Target, a hemerythrin family protein from Spirochaetales: MESEDLVKWEDRYSVGIQLMDDQHKELIRLTNELYKSCLASDEAARAYFTTTIKATVDYVKYHFAAEEKLLENIKYPDIGNHKKWHESFVKQVLEDAQNFEDGKKFVPNTFVRFLKDWILSHIAVEDQNYALYIQNLKKQGVLAETIGM

Starting binder: MEFTEEEKRLGREAARRLASEDDDLFFKAFRLYRAFQYGEDEEEAREILESLTPEERELARLAVIDMRVRYLEAIQ

Modelled complex:
Amino acid sequence: MESEDLVKWEDRYSVGIQLMDDQHKELIRLTNELYKSCLASDEAARAYFTTTIKATVDYVKYHFAAEEKLLENIKYPDIGNHKKWHESFVKQVLEDAQNFEDGKKFVPNTFVRFLKDWILSHIAVEDQNYALYIQNLKKQGVLAETIGM
Amino acid sequence: MEFTEEEKRLGREAARRLASEDDDLFFKAFRLYRAFQYGEDEEEAREILESLTPEERELARLAVIDMRVRYLEAIQ
Repeated sequence: MESEDLVKWEDRYSVGIQLMDDQHKELIRLTNELYKSCLASDEAARAYFTTTIKATVDYVKYHFAAEEKLLENIKYPDIGNHKKWHESFVKQVLEDAQNFEDGKKFVPNTFVRFLKDWILSHIAVEDQNYALYIQNLKKQGVLAETIGM
Repeated sequence: MEFTEEEKRLGREAARRLASEDDDLFFKAFRLYRAFQYGEDEEEAREILESLTPEERELARLAVIDMRVRYLEAIQ
């Protein structure tokens, strides 16, 4: 629903790479979809939430692979640290999805808040470090190829 | 609410050290951060803390500070 987005894209989230910005926007969209679905607890709402969690996990993995490939191509010095933040997030989200499927303790509102907070802090804080690195490469004329995925 | 510049620096150093040197403790710090931030899984958080040496607990505490600082910077 148009008025119920938990988070909206802001220009400060841009990393200066169209492909990455588009994928970050998709992560935000998926987060908002989970938020919109999280208030009901009946079987239909559970099935929708499960489907959307699965779609979100799949997209996160896809995005991280694309982002890591970009960082490898530009020889980003801090890629090891960046990958570790990715790995920890994926591990946590997979455990949450498994707990939900197994009928273990799972609180949808907490999961959605966690997802939002992590995505925003990653994009707005950690990803900005590689955005700066890319800007410096462009200034030096080192980056002659299109950074496309 | 706010962290000193020294806490921010130490937190970042700890988080980076754990991310590079100790995947298991890095993830445990991540679990502690989540429990603290959202008020869930408190029993697991207690078990994690009890399983850590004093040195590990201090490193995890600092890494959690870094995660909280990142959150606060992101929401401004």

All structures and binding outcomes here are a model's predictions, not measurements.

## Variant 1: R9E, M67R

Binder R9 has no steady contact with the target, while M67, on helix 4, rests against target W85. According to the prediction, the variant binds far worse than the parent, here the starting binder.

E9 also stays clear of the target. R67 keeps W85, reaches target W118 and hydrogen-bonds to S121, while binder D23 stops packing against target K84. Placing a charge among tryptophans may cost more than the hydrogen bond returns, but the two mutations are not separated.

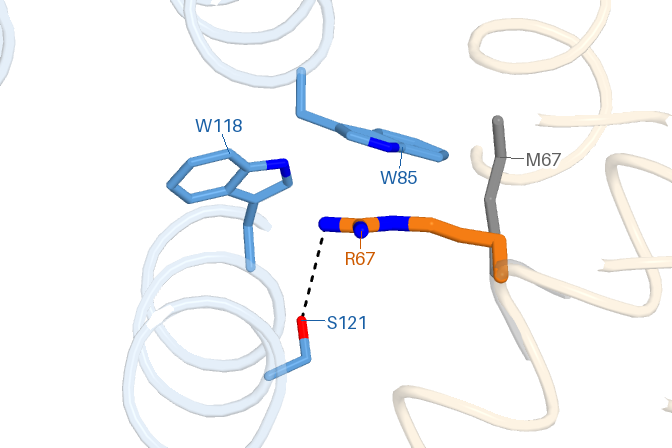
M67R, with the old side chain in gray, the new one in orange and target W85, W118 and S121 in blue. Only one of the repeated predictions is pictured each time, with dashes for its possible hydrogen bonds; the description keeps to bonds found in a majority of the models.

## Variant 2: Y38F, E42P

Binder Y38, on helix 2, lies against target T110, R113 and F114 and hydrogen-bonds to D117. E42, on helix 3, has no lasting contact. The predicted outcome for binding is a steep decline.

The model cannot place this variant with confidence. Phenylalanine lacks the hydroxyl that can bond to D117, and proline may disturb helix 3, so either could be responsible.

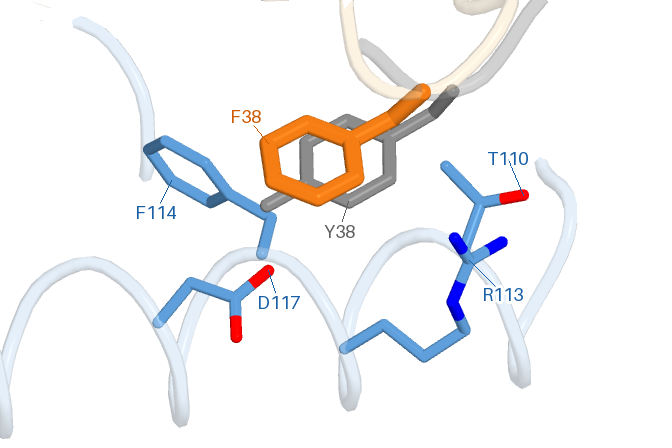
Y38F, laid onto the parent's pose, with target T110, R113, F114 and D117.

## Variant 3: F26D, A74F

Binder F26, on helix 2, packs against target K84, W85 and S88. A74, on helix 4, sits against target L120 and S121, with a backbone hydrogen bond to R12. I read the prediction as a large loss for binding.

No reliable pose emerges. Aspartate plausibly strips away aromatic packing, while phenylalanine may not fit where alanine did.

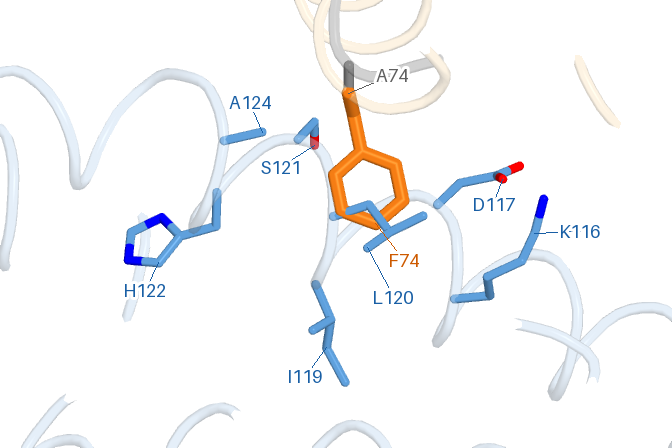
A74F, laid onto the parent's pose, with nearby target residues including D117, L120 and S121.

## Variant 4: Y38N, E40Y

Binder Y38 covers target T110, R113 and F114 and bonds to D117. E40, in the following loop, touches target V107 and hydrogen-bonds to T110. The model's output is impaired binding.

N38 only grazes the tyrosine's former partners, and Y40 hardly reaches T110. Binder Y71 gains a hydrogen bond to target K116, but binder R31 loses Q92. Asparagine is probably too small to cover this patch, though E40Y may share the cost.

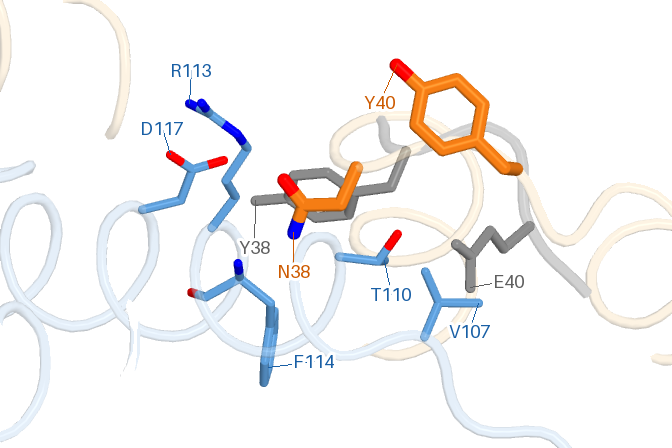
Y38N and E40Y with target V107, T110, R113, F114 and D117.

## Variant 5: F27D, I75N

Binder F27, on helix 2, lies across target S88, K91 and Q92. I75, on helix 4, has no steady partner. In the model, the pair appears to improve binding, and this variant becomes the parent.

D27 forms salt bridges with target K84 and K91 and a hydrogen bond to S88, while binder R31 loses Q92. N75 only brushes target K116 and D117. A carboxylate likely suits this lysine-flanked site better than a ring, although the gain belongs to the pair.

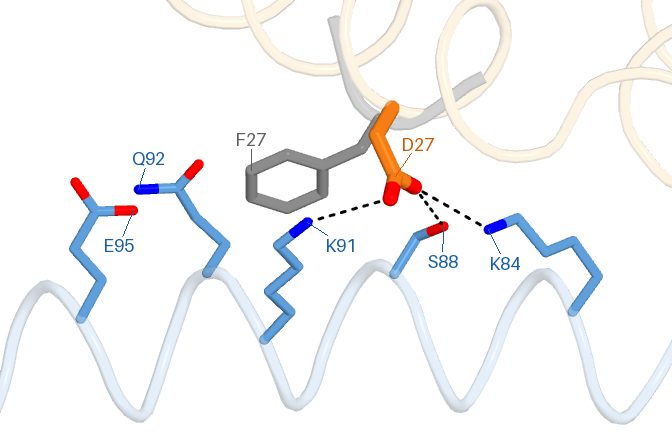
F27D with target K84, S88, K91, Q92 and E95.

## Variant 6: A15T

Binder A15, on helix 1, scarcely reaches target W85. What A15T produces is tighter predicted binding, so it joins the parent.

T15 packs against W85, probably filling a small gap beside the ring. Hydrogen bonds shift elsewhere too: binder D23, R34 and N75 gain them with target K84, Q92 and K116, respectively, while E40 loses its bond to T110.

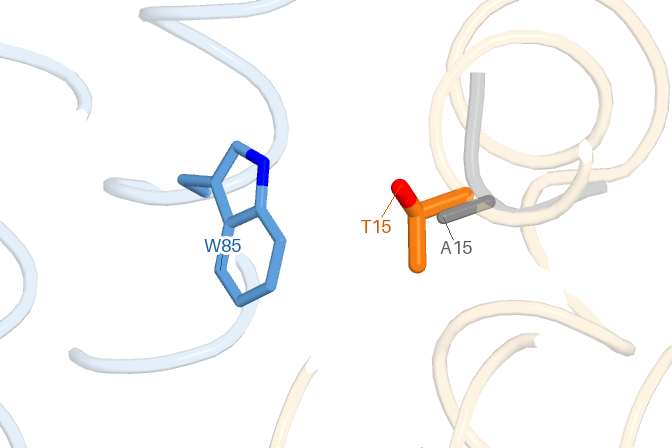
A15T beside target W85.

## Variant 7: R34T, E40L

Binder R34, on helix 2, forms a salt bridge with target D96, hydrogen-bonds to Q92 and leans on F114. E40 touches target T110. The variant is predicted to bind far worse than the parent.

T34 packs against Q92 and F114 but makes neither polar link, and L40 touches T110 and F114. Binder E44 also comes close to the like-charged target E95. The added nonpolar contact seems a poor trade for the D96 salt bridge, though neither mutation is isolated.

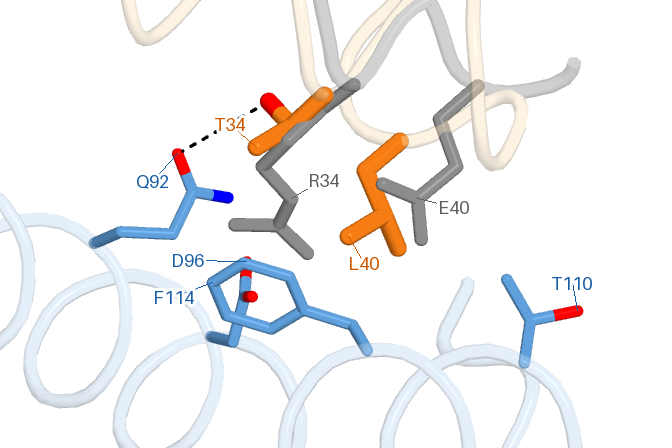
R34T and E40L with target Q92, D96, T110 and F114.

## Variant 8: F26L, R70S

Binder F26 rests on target K84, W85 and S88. R70, on helix 4, runs along target W85 and V125 and forms a salt bridge with E126. The computed outcome is a sharp decline in binding.

The binder's position is now uncertain. Both mutations shrink side chains that meet W85, and serine cannot replace the salt bridge, so I suspect lost packing and lost charge pairing.

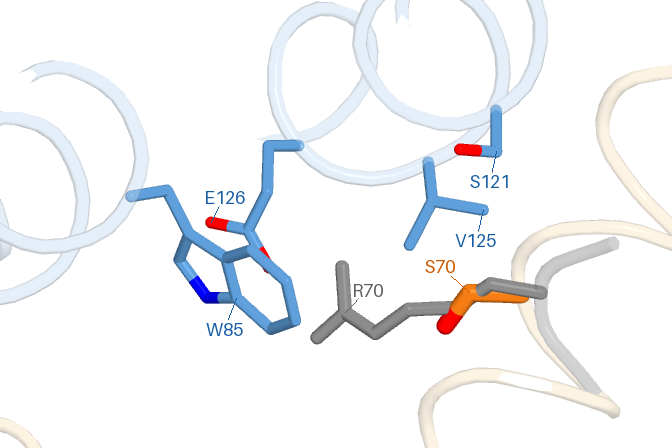
R70S, laid onto the parent's pose, with target W85, S121, V125 and E126.

## Variant 9: R31H

Binder R31, on helix 2, touches target Q92 and forms a salt bridge with E95. As I read the model, R31H is a large loss for binding.

H31 packs against Q92 and hydrogen-bonds to it, but the E95 bridge is gone. A shorter, mostly neutral histidine is probably a poor substitute for arginine opposite a glutamate.

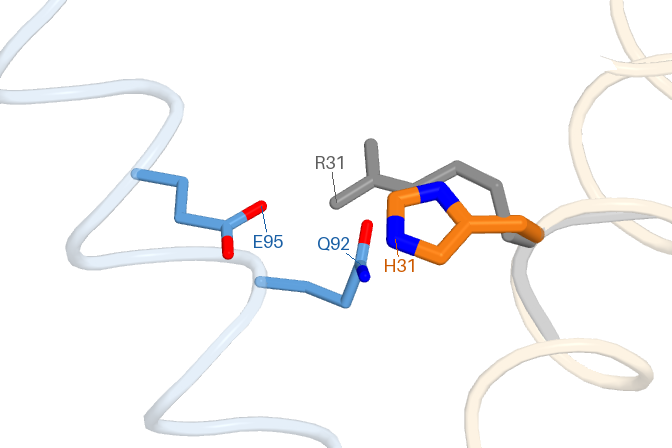
R31H with target Q92 and E95.

## Variant 10: D23S

Binder D23, on helix 2, meets target K84 through packing, a salt bridge and a backbone hydrogen bond. The model returns improved binding, and D23S is carried into the parent.

S23 keeps the packing and the backbone bond, and exchanges the salt bridge for a hydrogen bond. With binder D27 already pairing with K84, a second carboxylate may be unnecessary, and serine should be cheaper to shield from water.

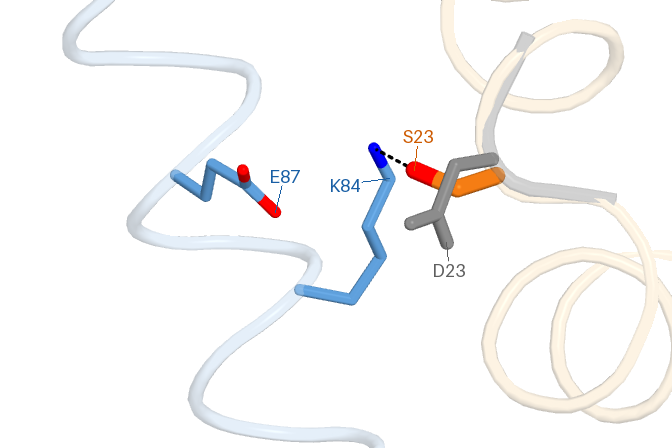
D23S with target K84 and E87.

## Variant 11: R16Q, Y71E

Binder R16, on helix 1, forms a salt bridge with D78 in a target loop. Y71, on helix 4, packs against target D117. The pair appears to have essentially no effect on predicted binding, and the parent stays.

Q16 only skims D78 and N81. E71 still touches D117 but brings a like charge to it, while binder N75 gains a hydrogen bond to D117. The contacts do not readily explain the tolerance; these positions may simply contribute little.

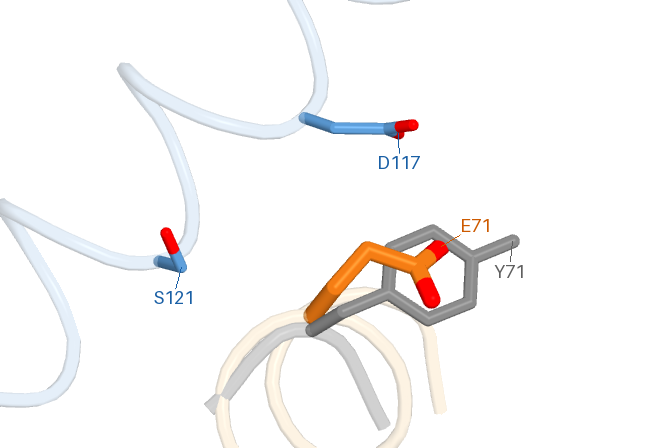
Y71E with target D117 and S121.

## Variant 12: R31E

In the parent, binder R31 pairs with target E95. Reversing its charge produces weaker predicted binding.

E31 makes only glancing contact with target Q92. As with histidine, the E95 salt bridge disappears, which suggests that a long, positive side chain is what counts. The contacts do not explain why histidine costs more against its own parent.

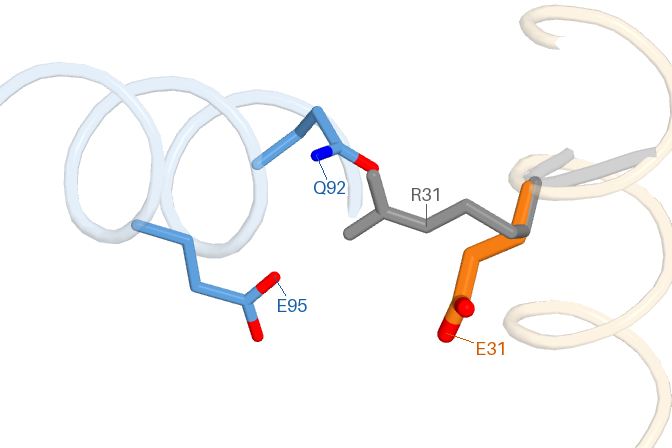
R31E with target Q92 and E95.

## Variant 13: D27N, R34K

Binder D27 bridges target K84 and K91 and bonds to S88. R34 engages target Q92, D96 and F114. According to the prediction, the variant binds worse than the parent.

N27 hydrogen-bonds to K84 and S88 but forms no salt bridges, and binder R31 now sits near the like-charged target K91. K34 retains the D96 bridge and the packing but loses the hydrogen bond to Q92. Either conservative swap could account for the decline.

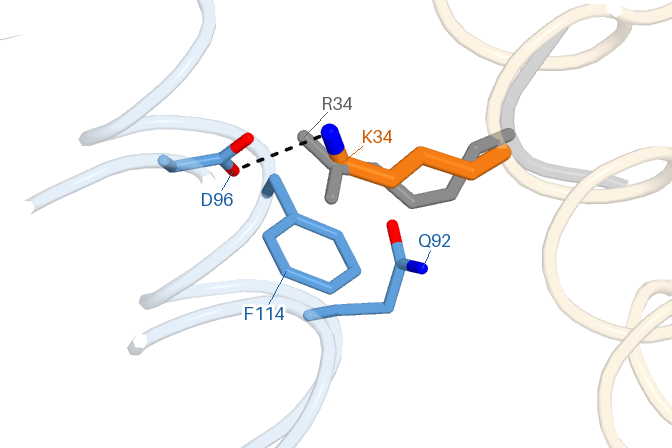
R34K with target Q92, D96 and F114.

## Variant 14: D27S

This mutation alone replaces the binder carboxylate that links target K84, S88 and K91. The modelled outcome is a large drop in binding.

S27 is only loosely in touch with S88, K91 and Q92. Binder S23 loses its hydrogen bonds to K84, and F26 its packing there. A new bridge from binder R31 to target D96 does not make up for this. D27 seems both to supply charge and to hold K84 for its neighbours.

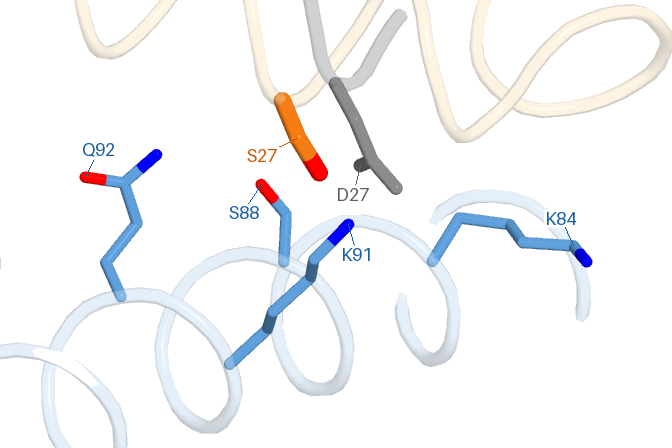
D27S with target K84, S88, K91 and Q92.

## Variant 15: A19L

Binder A19, on helix 1, packs against target K84. I take the prediction for A19L as a loss for binding.

L19 touches both K84 and W85, but binder S23 loses its hydrogen bonds to K84 and F26 no longer packs against that lysine. The extra bulk probably pushes K84 away from its other partners.

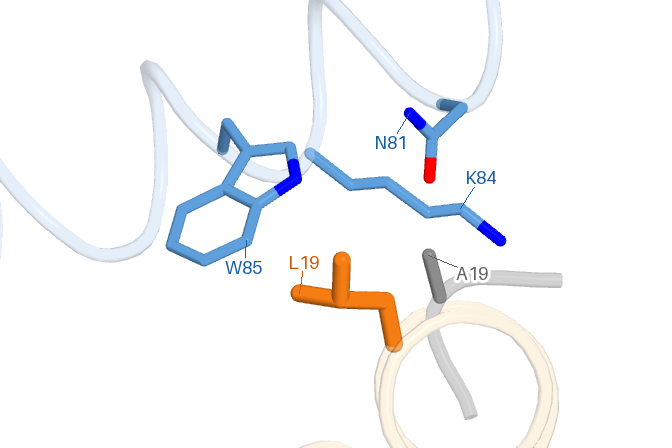
A19L with target N81, K84 and W85.

## Variant 16: D27I

Here a branched hydrocarbon replaces binder D27, the partner of target K84, S88 and K91. The model's output is severely impaired binding.

I27 packs against K91 and Q92, much as the original phenylalanine did, but both salt bridges and the S88 hydrogen bond are lost. Every alternative tried here lacks the negative charge and is predicted to fare worse, which points to charge pairing as this position's main job.

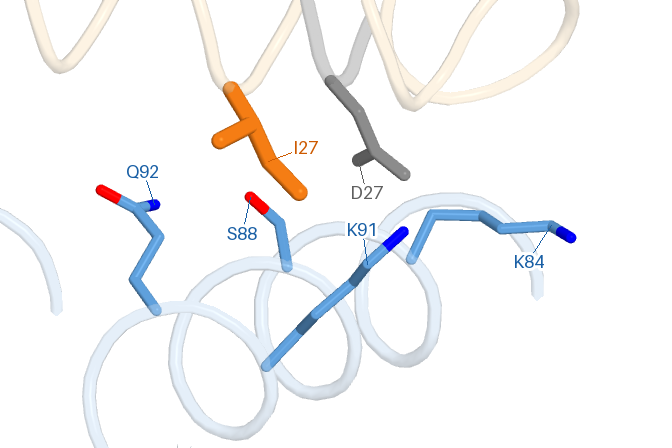
D27I with target K84, S88, K91 and Q92.

## The best design

Variant 10, carrying A15T, D23S, F27D and I75N, is the best overall. It has a confidently modelled interface and is predicted to bind far better than the starting binder.

Final binder: MEFTEEEKRLGREATRRLASEDSDLFDKAFRLYRAFQYGEDEEEAREILESLTPEERELARLAVIDMRVRYLEANQ

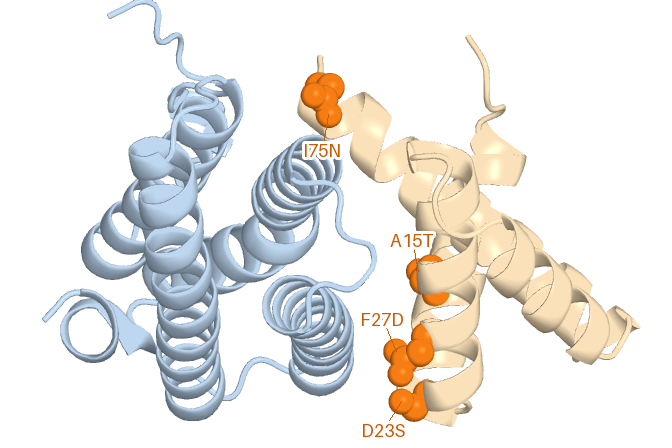
The final complex, with the target in pale blue, the binder in pale orange and side chains that differ from the start as orange spheres.

## What the target wants

The predictions favor matched charges along binder helix 2: aspartate at 27 for target K84 and K91, and arginine at 31 for E95. They also support arginine at 34 for D96 and Q92, though it was only changed in pairs. Around target K84 and W85, they favor small binder residues: threonine at 15, alanine at 19 and serine at 23.

Binder F26, F30 and Y38 supply aromatic packing across target W85, W118 and F114, while M67, R70 and A74 seat helix 4. Keeping them is the cautious choice, since F30 is untested and the others were changed only in pairs predicted to bind worse. Binder positions 16 and 71 look more forgiving, and the contribution of N75 is unresolved.

The predictions argue against a neutral residue at 27, loss of the positive charge at 31 and bulk at 19. A new contact is unlikely to help if it costs a salt bridge to target E95 or loosens the network around K84.